Scientist: The target is a DUF177 domain-containing protein: MFVLSLCTGNLRHIMDFKVATLLKLSSGNKIMENLSGSIEVDWITDECGVDGSVLLMKTDVGIWVSAHLIVTMRTECGSCLEEYKDSVNLQIEEEYFPTINLITGEKNRFERVDENNFYIREDNILDLSDAIGQYISLQSPLNFKCMENCRGLCTECGINLNHVDCDCRNKKKDTKLMTLLENYTVRD

The starting minibinder is: DIRKAAILYNELERQGLVDREIERAYFSEMRLYREMRRTGDYNPALLRRYRRRFRDAVERALRAAAQ

In silico complex, binder last:
């Protein structure tokens, strides 16, 4: 039962980690955390559920994040176009850099602040949301299939053959690729 | 619509004619379609470009097979 996602629409805290104490420790110190939350992705209809474990390790320059996450989403099958639930495993390995010197309180300055780096917030919260969003795009399969042996769509009537047998097909081995290609027209 | 693309892709897959270029073009078009449907931000010119890329990839593969 997963009631927390509705009652805890602000559970983005679980994707946020307080790291001020870890930043003050010597390199090699680690914290293991659980992550549970949701994230919105532009090409996915509903919010995705995200759950897993996160290792936070102090480095010489910041905090190394090693996360193993499962993202649950509602997506569409590439063959039959039907919506179904699937999951993607993410393996995140990223270093987060502090923006505040913990001793002086001064902001750190970087020549290439906005290019390739992830940053710890000024309030010493490490927020994984952006990394998770990027990794979903990078590590999701191109082809989501509802089942391994998905029968796809009828080439004549377009019905989902996994649910209904139509009589449009007569099992010809002759290809209809040129006909299908001709029917697949680019129009303005 | 995306259904016609899926039908063509399914038949190419059944015949073992899907190469990497076809796969990327098809799923790029499918992702674009999903995004436009979700956001309501319809961009017909961009969709036509993606559809053209898929069609061109298929035509190239068919010419190579007929060679």
């Amino acid at each position: 039962m997963f009631v927390l996602s509705l009652c805890t629409g602000n559970l983005r805290h679980i994707m946020d980690f307080k790291v001020a104490t870890l930043l003050k420790l010597s390199s090699g110190n680690k914290i293991m955390e659980n992550l549970s939350g949701s994230i919105e992705v532009d090409w996915i209809t509903d919010e995705c559920g995200v759950d897993g474990s996160v290792l936070l390790m102090k480095t010489d320059v910041g905090i190394w994040v090693s996360a193993h996450l499962i993202v649950t989403m509602r997506t569409e099958c590439g063959s039959c176009l039907e919506e179904y639930k699937d999951s993607v495993n993410l393996q995140i390995e990223e270093e987060y850099f502090p923006t505040i010197n913990l001793i002086t309180g001064e902001k750190n300055r970087f020549e290439r602040v906005d290019e390739n780096n992830f940053y710890i917030r000024e309030d010493n919260i490490l927020d994984l949301s952006d990394a998770i969003g990027q990794y979903i795009s990078l590590q999701s399969p191109l082809n989501f299939k509802c089942m391994e042996n998905c029968r796809g769509l009828c080439t004549e009537c377009g019905i989902n053959l996994n649910h209904v047998d139509c009589d449009c097909r007569n099992k010809k081995k002759d290809t209809k690729l040129m006909t299908l290609l001709e029917n697949y027209t680019v129009r303005d | 619509d995306i259904r016609k693309a899926a039908i063509l892709y399914n038949e190419l897959e059944r015949q073992g004619l899907v190469d990497r270029e076809i796969e990327r073009a098809y799923f790029s078009e499918m992702r674009l379609y999903r995004e436009m449907r979700r956001t309501g931000d319809y961009n017909p010119a961009l969709l036509r470009r993606y559809r053209r890329r898929f069609r061109d990839a298929v035509e190239r593969a068919l010419r190579a097979a007929a060679q």

Every structure and outcome here reflects a computed view of the interface, not a measurement.

Is the variant with N10L, R31L, E35S and E59N an upgrade or a downgrade for binding?

Colleague: A predicted downgrade. Leucines replace N10, which hydrogen-bonds to the target's S79 backbone, and R31, which rests against the target's W43. The variant has no reliable placement, so the cause is uncertain. The starting design remains the parent.

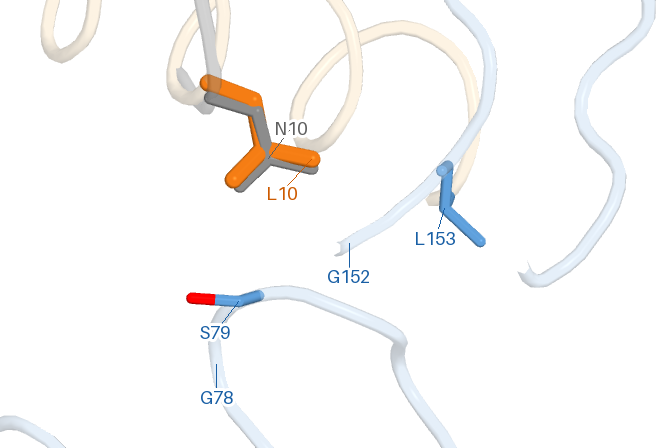
N10L is shown with the old side chain gray, the new one orange, and target residues including G78 and S79 blue. The close-ups each come from a single predicted structure, whose polar contacts are dashed; the discussion ignores those that don't recur across predictions.

Scientist: Do R3H, E11A, E13L and E23Q leave binding intact?

Colleague: Yes, and they are predicted to improve it. Where E23 has no steady partner, Q23 touches the target's W43 and hydrogen-bonds to its P141 and L142 backbone, plausibly because an amide can donate hydrogen bonds as well as accept them. H3 settles against the target's L153 and G158, A11 largely withdraws, and L13 trades a salt bridge for packing against the target's N143. The binder also shifts, so no single mutation gets the credit. This becomes the parent.

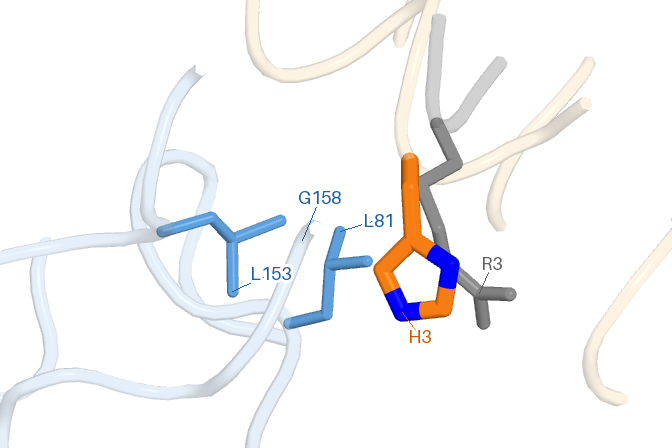
R3H is shown with the target's L81, L153 and G158.

Scientist: Could Y9F with R48K cost the binder some grip?

Colleague: Yes, the modelled grip loosens. F9 lacks the hydroxyl that bonds to the target's L142 backbone. K48 keeps its charge but loses the salt bridge to the target's D188, and the binder sits differently. Even conservative mutations can remove specific contacts.

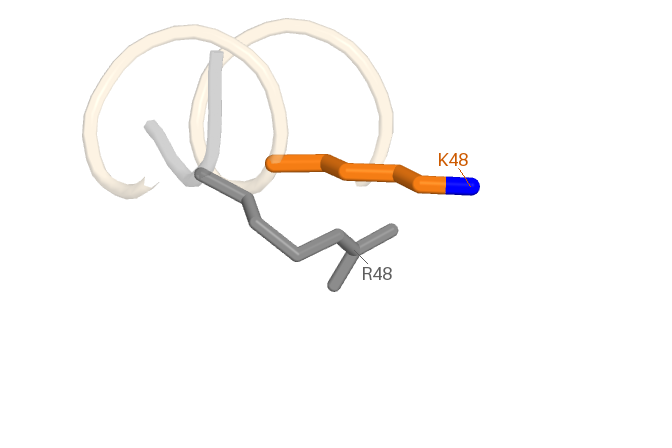
R48K is shown with the old binder laid onto the new pose.

Scientist: Is L8F with L17P favourable or unfavourable for binding?

Colleague: Strongly unfavourable in the prediction, with no dependable pose. The parent's L8 nestles among the target's L180, L181 and Y184. A ring may crowd that spot, or proline may distort the binder's loop.

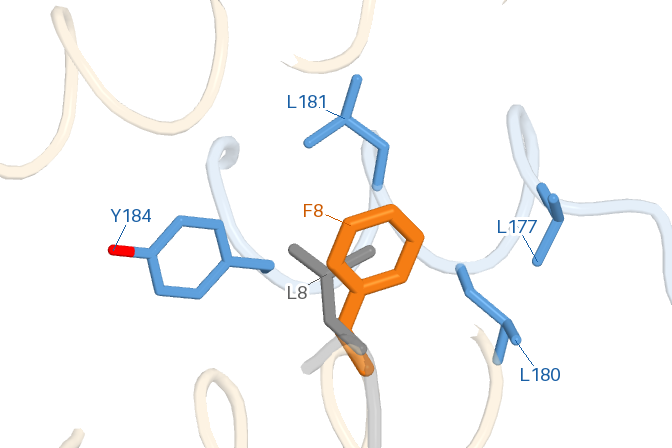
L8F is shown with the target's L177, L180, L181 and Y184.

Scientist: Is I7M with E21D an upgrade or a downgrade?

Colleague: A computed downgrade. M7 still touches the target's T155 and L180 and adds its G158, while binder position 21 has no steady partner either way. Elsewhere, salt bridges to the target's D46 and E83 disappear, which may matter; the local contacts don't explain the result.

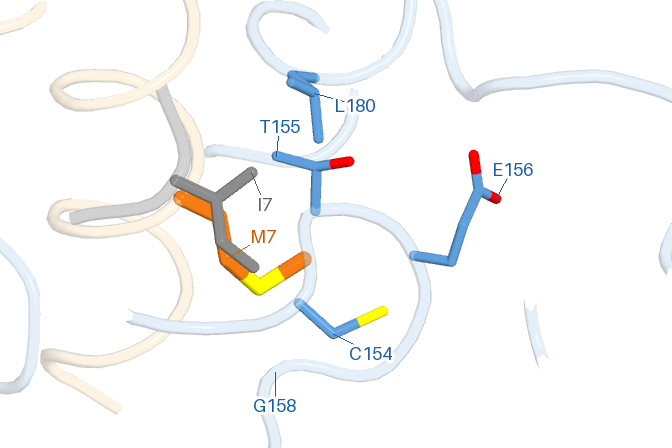
I7M is shown with the target's T155, G158 and L180.

Scientist: Does binding survive I7V, Q23T, F54L and L62D intact?

Colleague: No, predicted binding is badly impaired, and the binder's position becomes uncertain. Threonine may be too short for Q23's backbone bonds, and F54L removes a ring that lies against the target's Y184. L62D also puts a charge near the target's hydrophobic L177, M178 and L181.

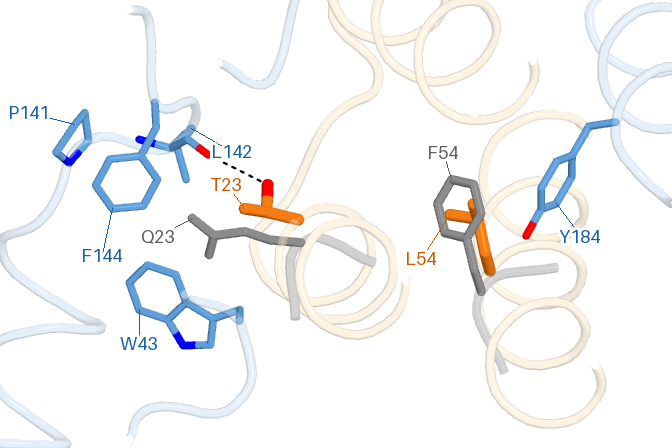
Q23T and F54L are shown with the target's W43, P141, L142 and Y184.

Scientist: Could I2D, L12I, L13I and R55I weaken the hold?

Colleague: Yes, the predicted hold weakens greatly, leaving no trustworthy pose. Isoleucine cannot reproduce R55's hydrogen bonds to the target's L181 and Y184 backbone, and D2 probably suits the target's greasy L81 poorly. The added beta-branched residues may also strain the binder's helices.

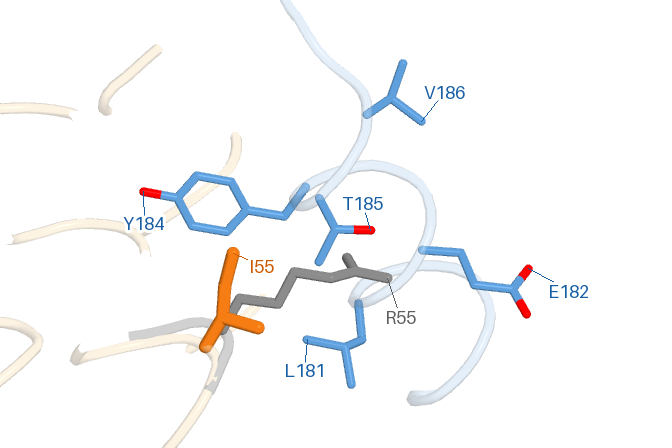
R55I is shown with the target's L181, Y184 and V186.

Scientist: Are L8W, Y9Q, R31Y and R48Q favourable or unfavourable?

Colleague: Very unfavourable, as modelled. The parent's R31 forms salt bridges with the target's E40 and D46, and R48 with the target's D188. Both charges go, and tryptophan may overfill L8's site, though without a credible pose that is inference.

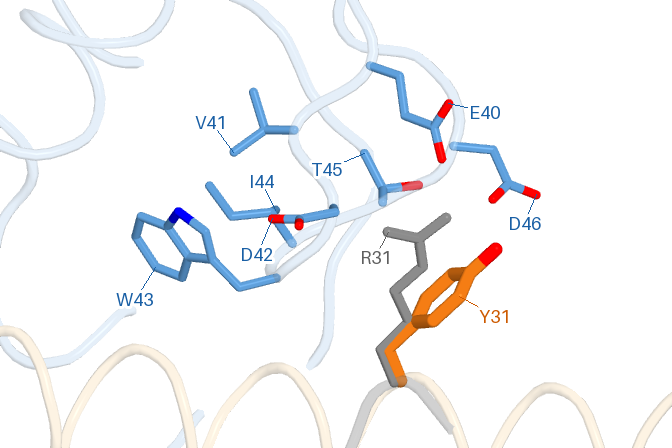
R31Y is shown on the earlier design's pose, with the target's E40, D42 and D46.

Scientist: Upgrade or downgrade for I7A with M30V?

Colleague: A predicted upgrade, and the new parent. A7 keeps the target's T155 but releases its L180, while V30 retains the target's E76 and L81. The binder's H3 gains packing against the target's T155 and C157 and a bond to its E156 backbone. Perhaps smaller side chains let the binder settle against that loop.

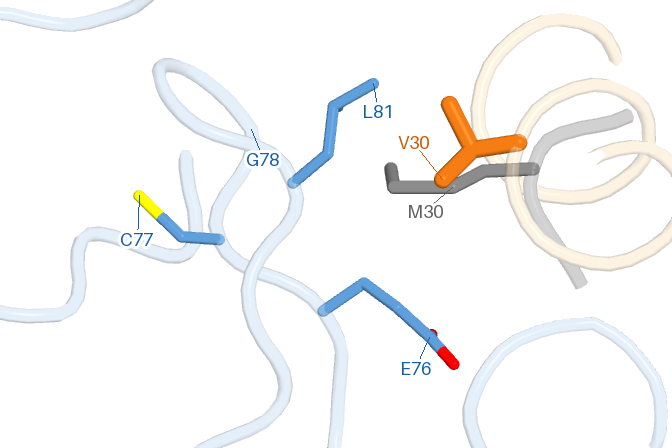
M30V is shown with the target's E76 and L81.

Scientist: Do L8V, R24F, F27H and R52M leave binding intact?

Colleague: No, they are expected to impair it. V8 loses the target's Y184, and M52 loses its V186. F24 stays on the target's W43, while H27 leaves the target's G78 and F144 for W43 and a hydrogen bond to E76. That bond apparently doesn't repay the lost packing.

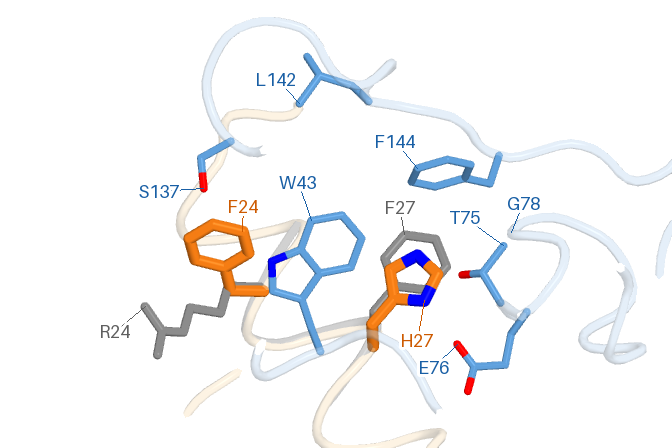
F27H and R24F are shown with the target's W43, E76, G78 and F144.

Scientist: Could L8V with R55N cost some grip?

Colleague: No, the computed grip stays about as before, and the parent is kept. V8 only grazes the target's helix, and N55 gives up arginine's backbone bonds for contact with the target's T185. The binder's K4 picks up the target's Y184 as other residues release it, but the contacts don't fully explain this tolerance.

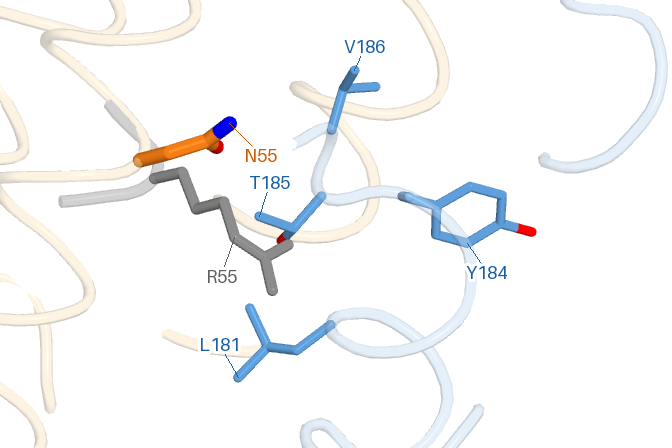
R55N is shown with the target's L181, Y184, T185 and V186.

Scientist: State whether A6V, D19L, F27L and R31F favour binding.

Colleague: They are predicted to be highly unfavourable, with no clear docking position. The parent's R31 pairs with the target's D46 and bonds to its D42 backbone, which phenylalanine cannot do. Leucine may also replace F27 poorly against the target's G78 and F144.

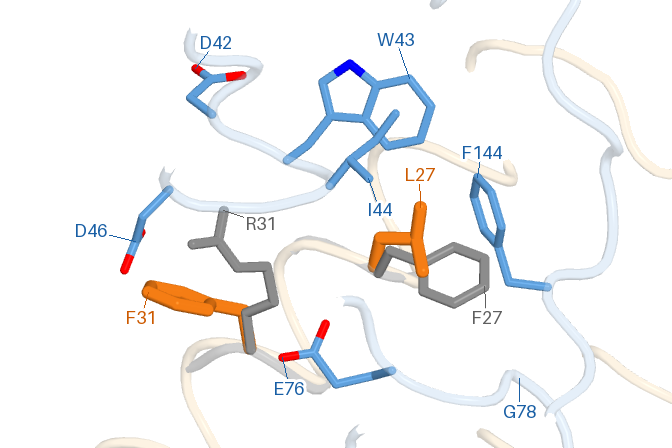
R31F and F27L are shown on the earlier design's pose, with the target's D42, D46, G78 and F144.

Scientist: Is the design with H3R, Q23E, F27V and E29L an upgrade or a downgrade?

Colleague: A large predicted downgrade, and it can't be placed reliably. The mutations remove H3's ring from the target's L153 to G158 loop, restore a charge at binder position 23, shrink F27 and delete E29's hydrogen bond to the target's Y184. Any could contribute.

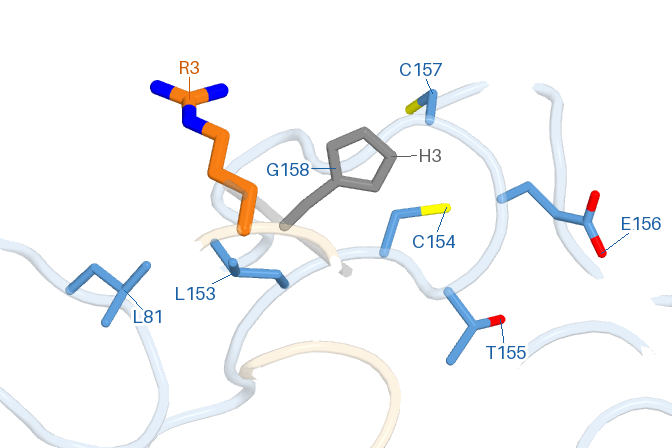
H3R is shown with the target's L153, T155, E156 and G158.

Scientist: Does R31Y with R55L leave binding intact?

Colleague: No, modelled binding suffers severely. Y31 keeps only the target's T45, losing the salt bridge and backbone bond, and L55 has no steady partner. Since R55N is tolerated alongside L8V, I suspect R31Y more, though neither mutation is isolated.

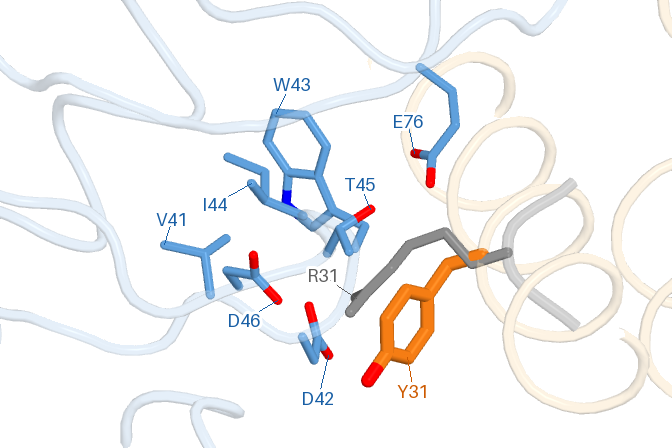
R31Y is shown with the target's D42, T45 and D46.

Scientist: Could A5P with F54W loosen the grip?

Colleague: Yes, the predicted grip loosens sharply, and no convincing pose emerges. Both A5 and F54 lean on the target's Y184. Proline may disrupt the binder's first helix, and tryptophan may be too bulky.

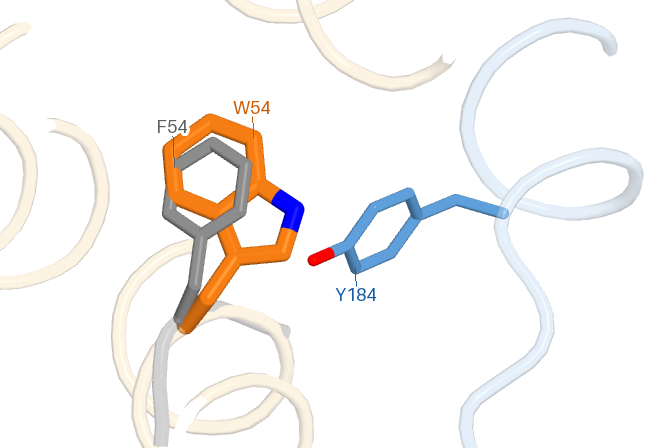
F54W is shown on the earlier design's pose, with the target's Y184.

Scientist: Is N10Q with E35R favourable or unfavourable?

Colleague: Favourable in the prediction, so both are carried forward. Q10 keeps the hydrogen bonds to the target's G78 and S79 and adds its N143, probably through longer reach. Binder position 35 has no steady contact either way, although a positive charge might suit the target's acidic surface.

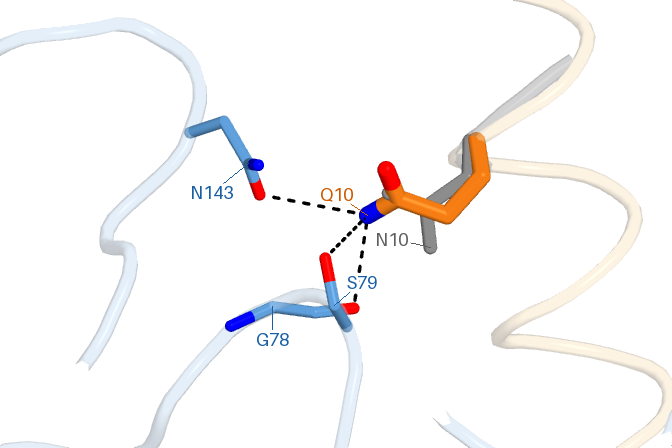
N10Q is shown with the target's G78, S79 and N143.

Scientist: Which design is best overall?

Colleague: That one, predicted to be far better than the start, with a confidently modelled interface. It carries R3H, I7A, N10Q, E11A, E13L, E23Q, M30V and E35R: DIHKAAALYQALLRQGLVDREIQRAYFSEVRLYRRMRRTGDYNPALLRRYRRRFRDAVERALRAAAQ

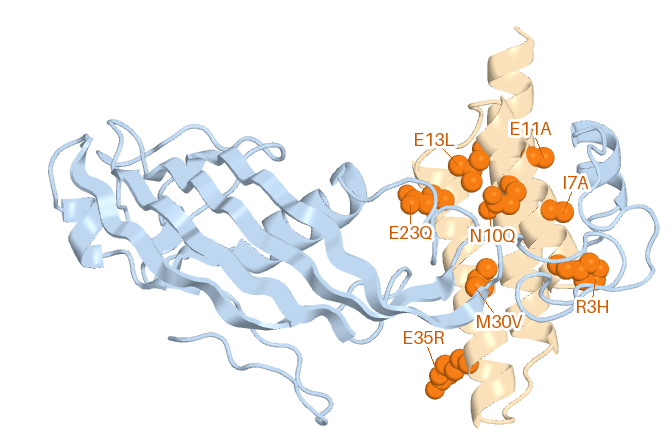
The final complex shows the target in pale blue and the binder in pale orange, with side chains that differ from the start as orange spheres.

Scientist: What does this target want from a binder?

Colleague: The predictions favour side chains that hydrogen-bond to its loop backbones: the binder's H3 to the target's E156, Y9 to its L142, Q10 to its G78, and Q23 to its P141 and L142. They also favour arginine at binder position 31, facing the target's acidic D46 and E76. Every design replacing it fares worse, though always alongside other mutations.

For packing, they favour the binder's F27 against the target's G78 and F144, and the binder's A5, L8 and F54 around the target's Y184, with compact residues at binder positions 7 and 30. L8 and R55 allow some latitude, since valine and asparagine together look neutral. The predictions argue against the prolines tried, extra bulk at binder positions 8 and 54, and removing Y9's hydroxyl or Q23's amide, with the caution that each lesson rests on combined mutations.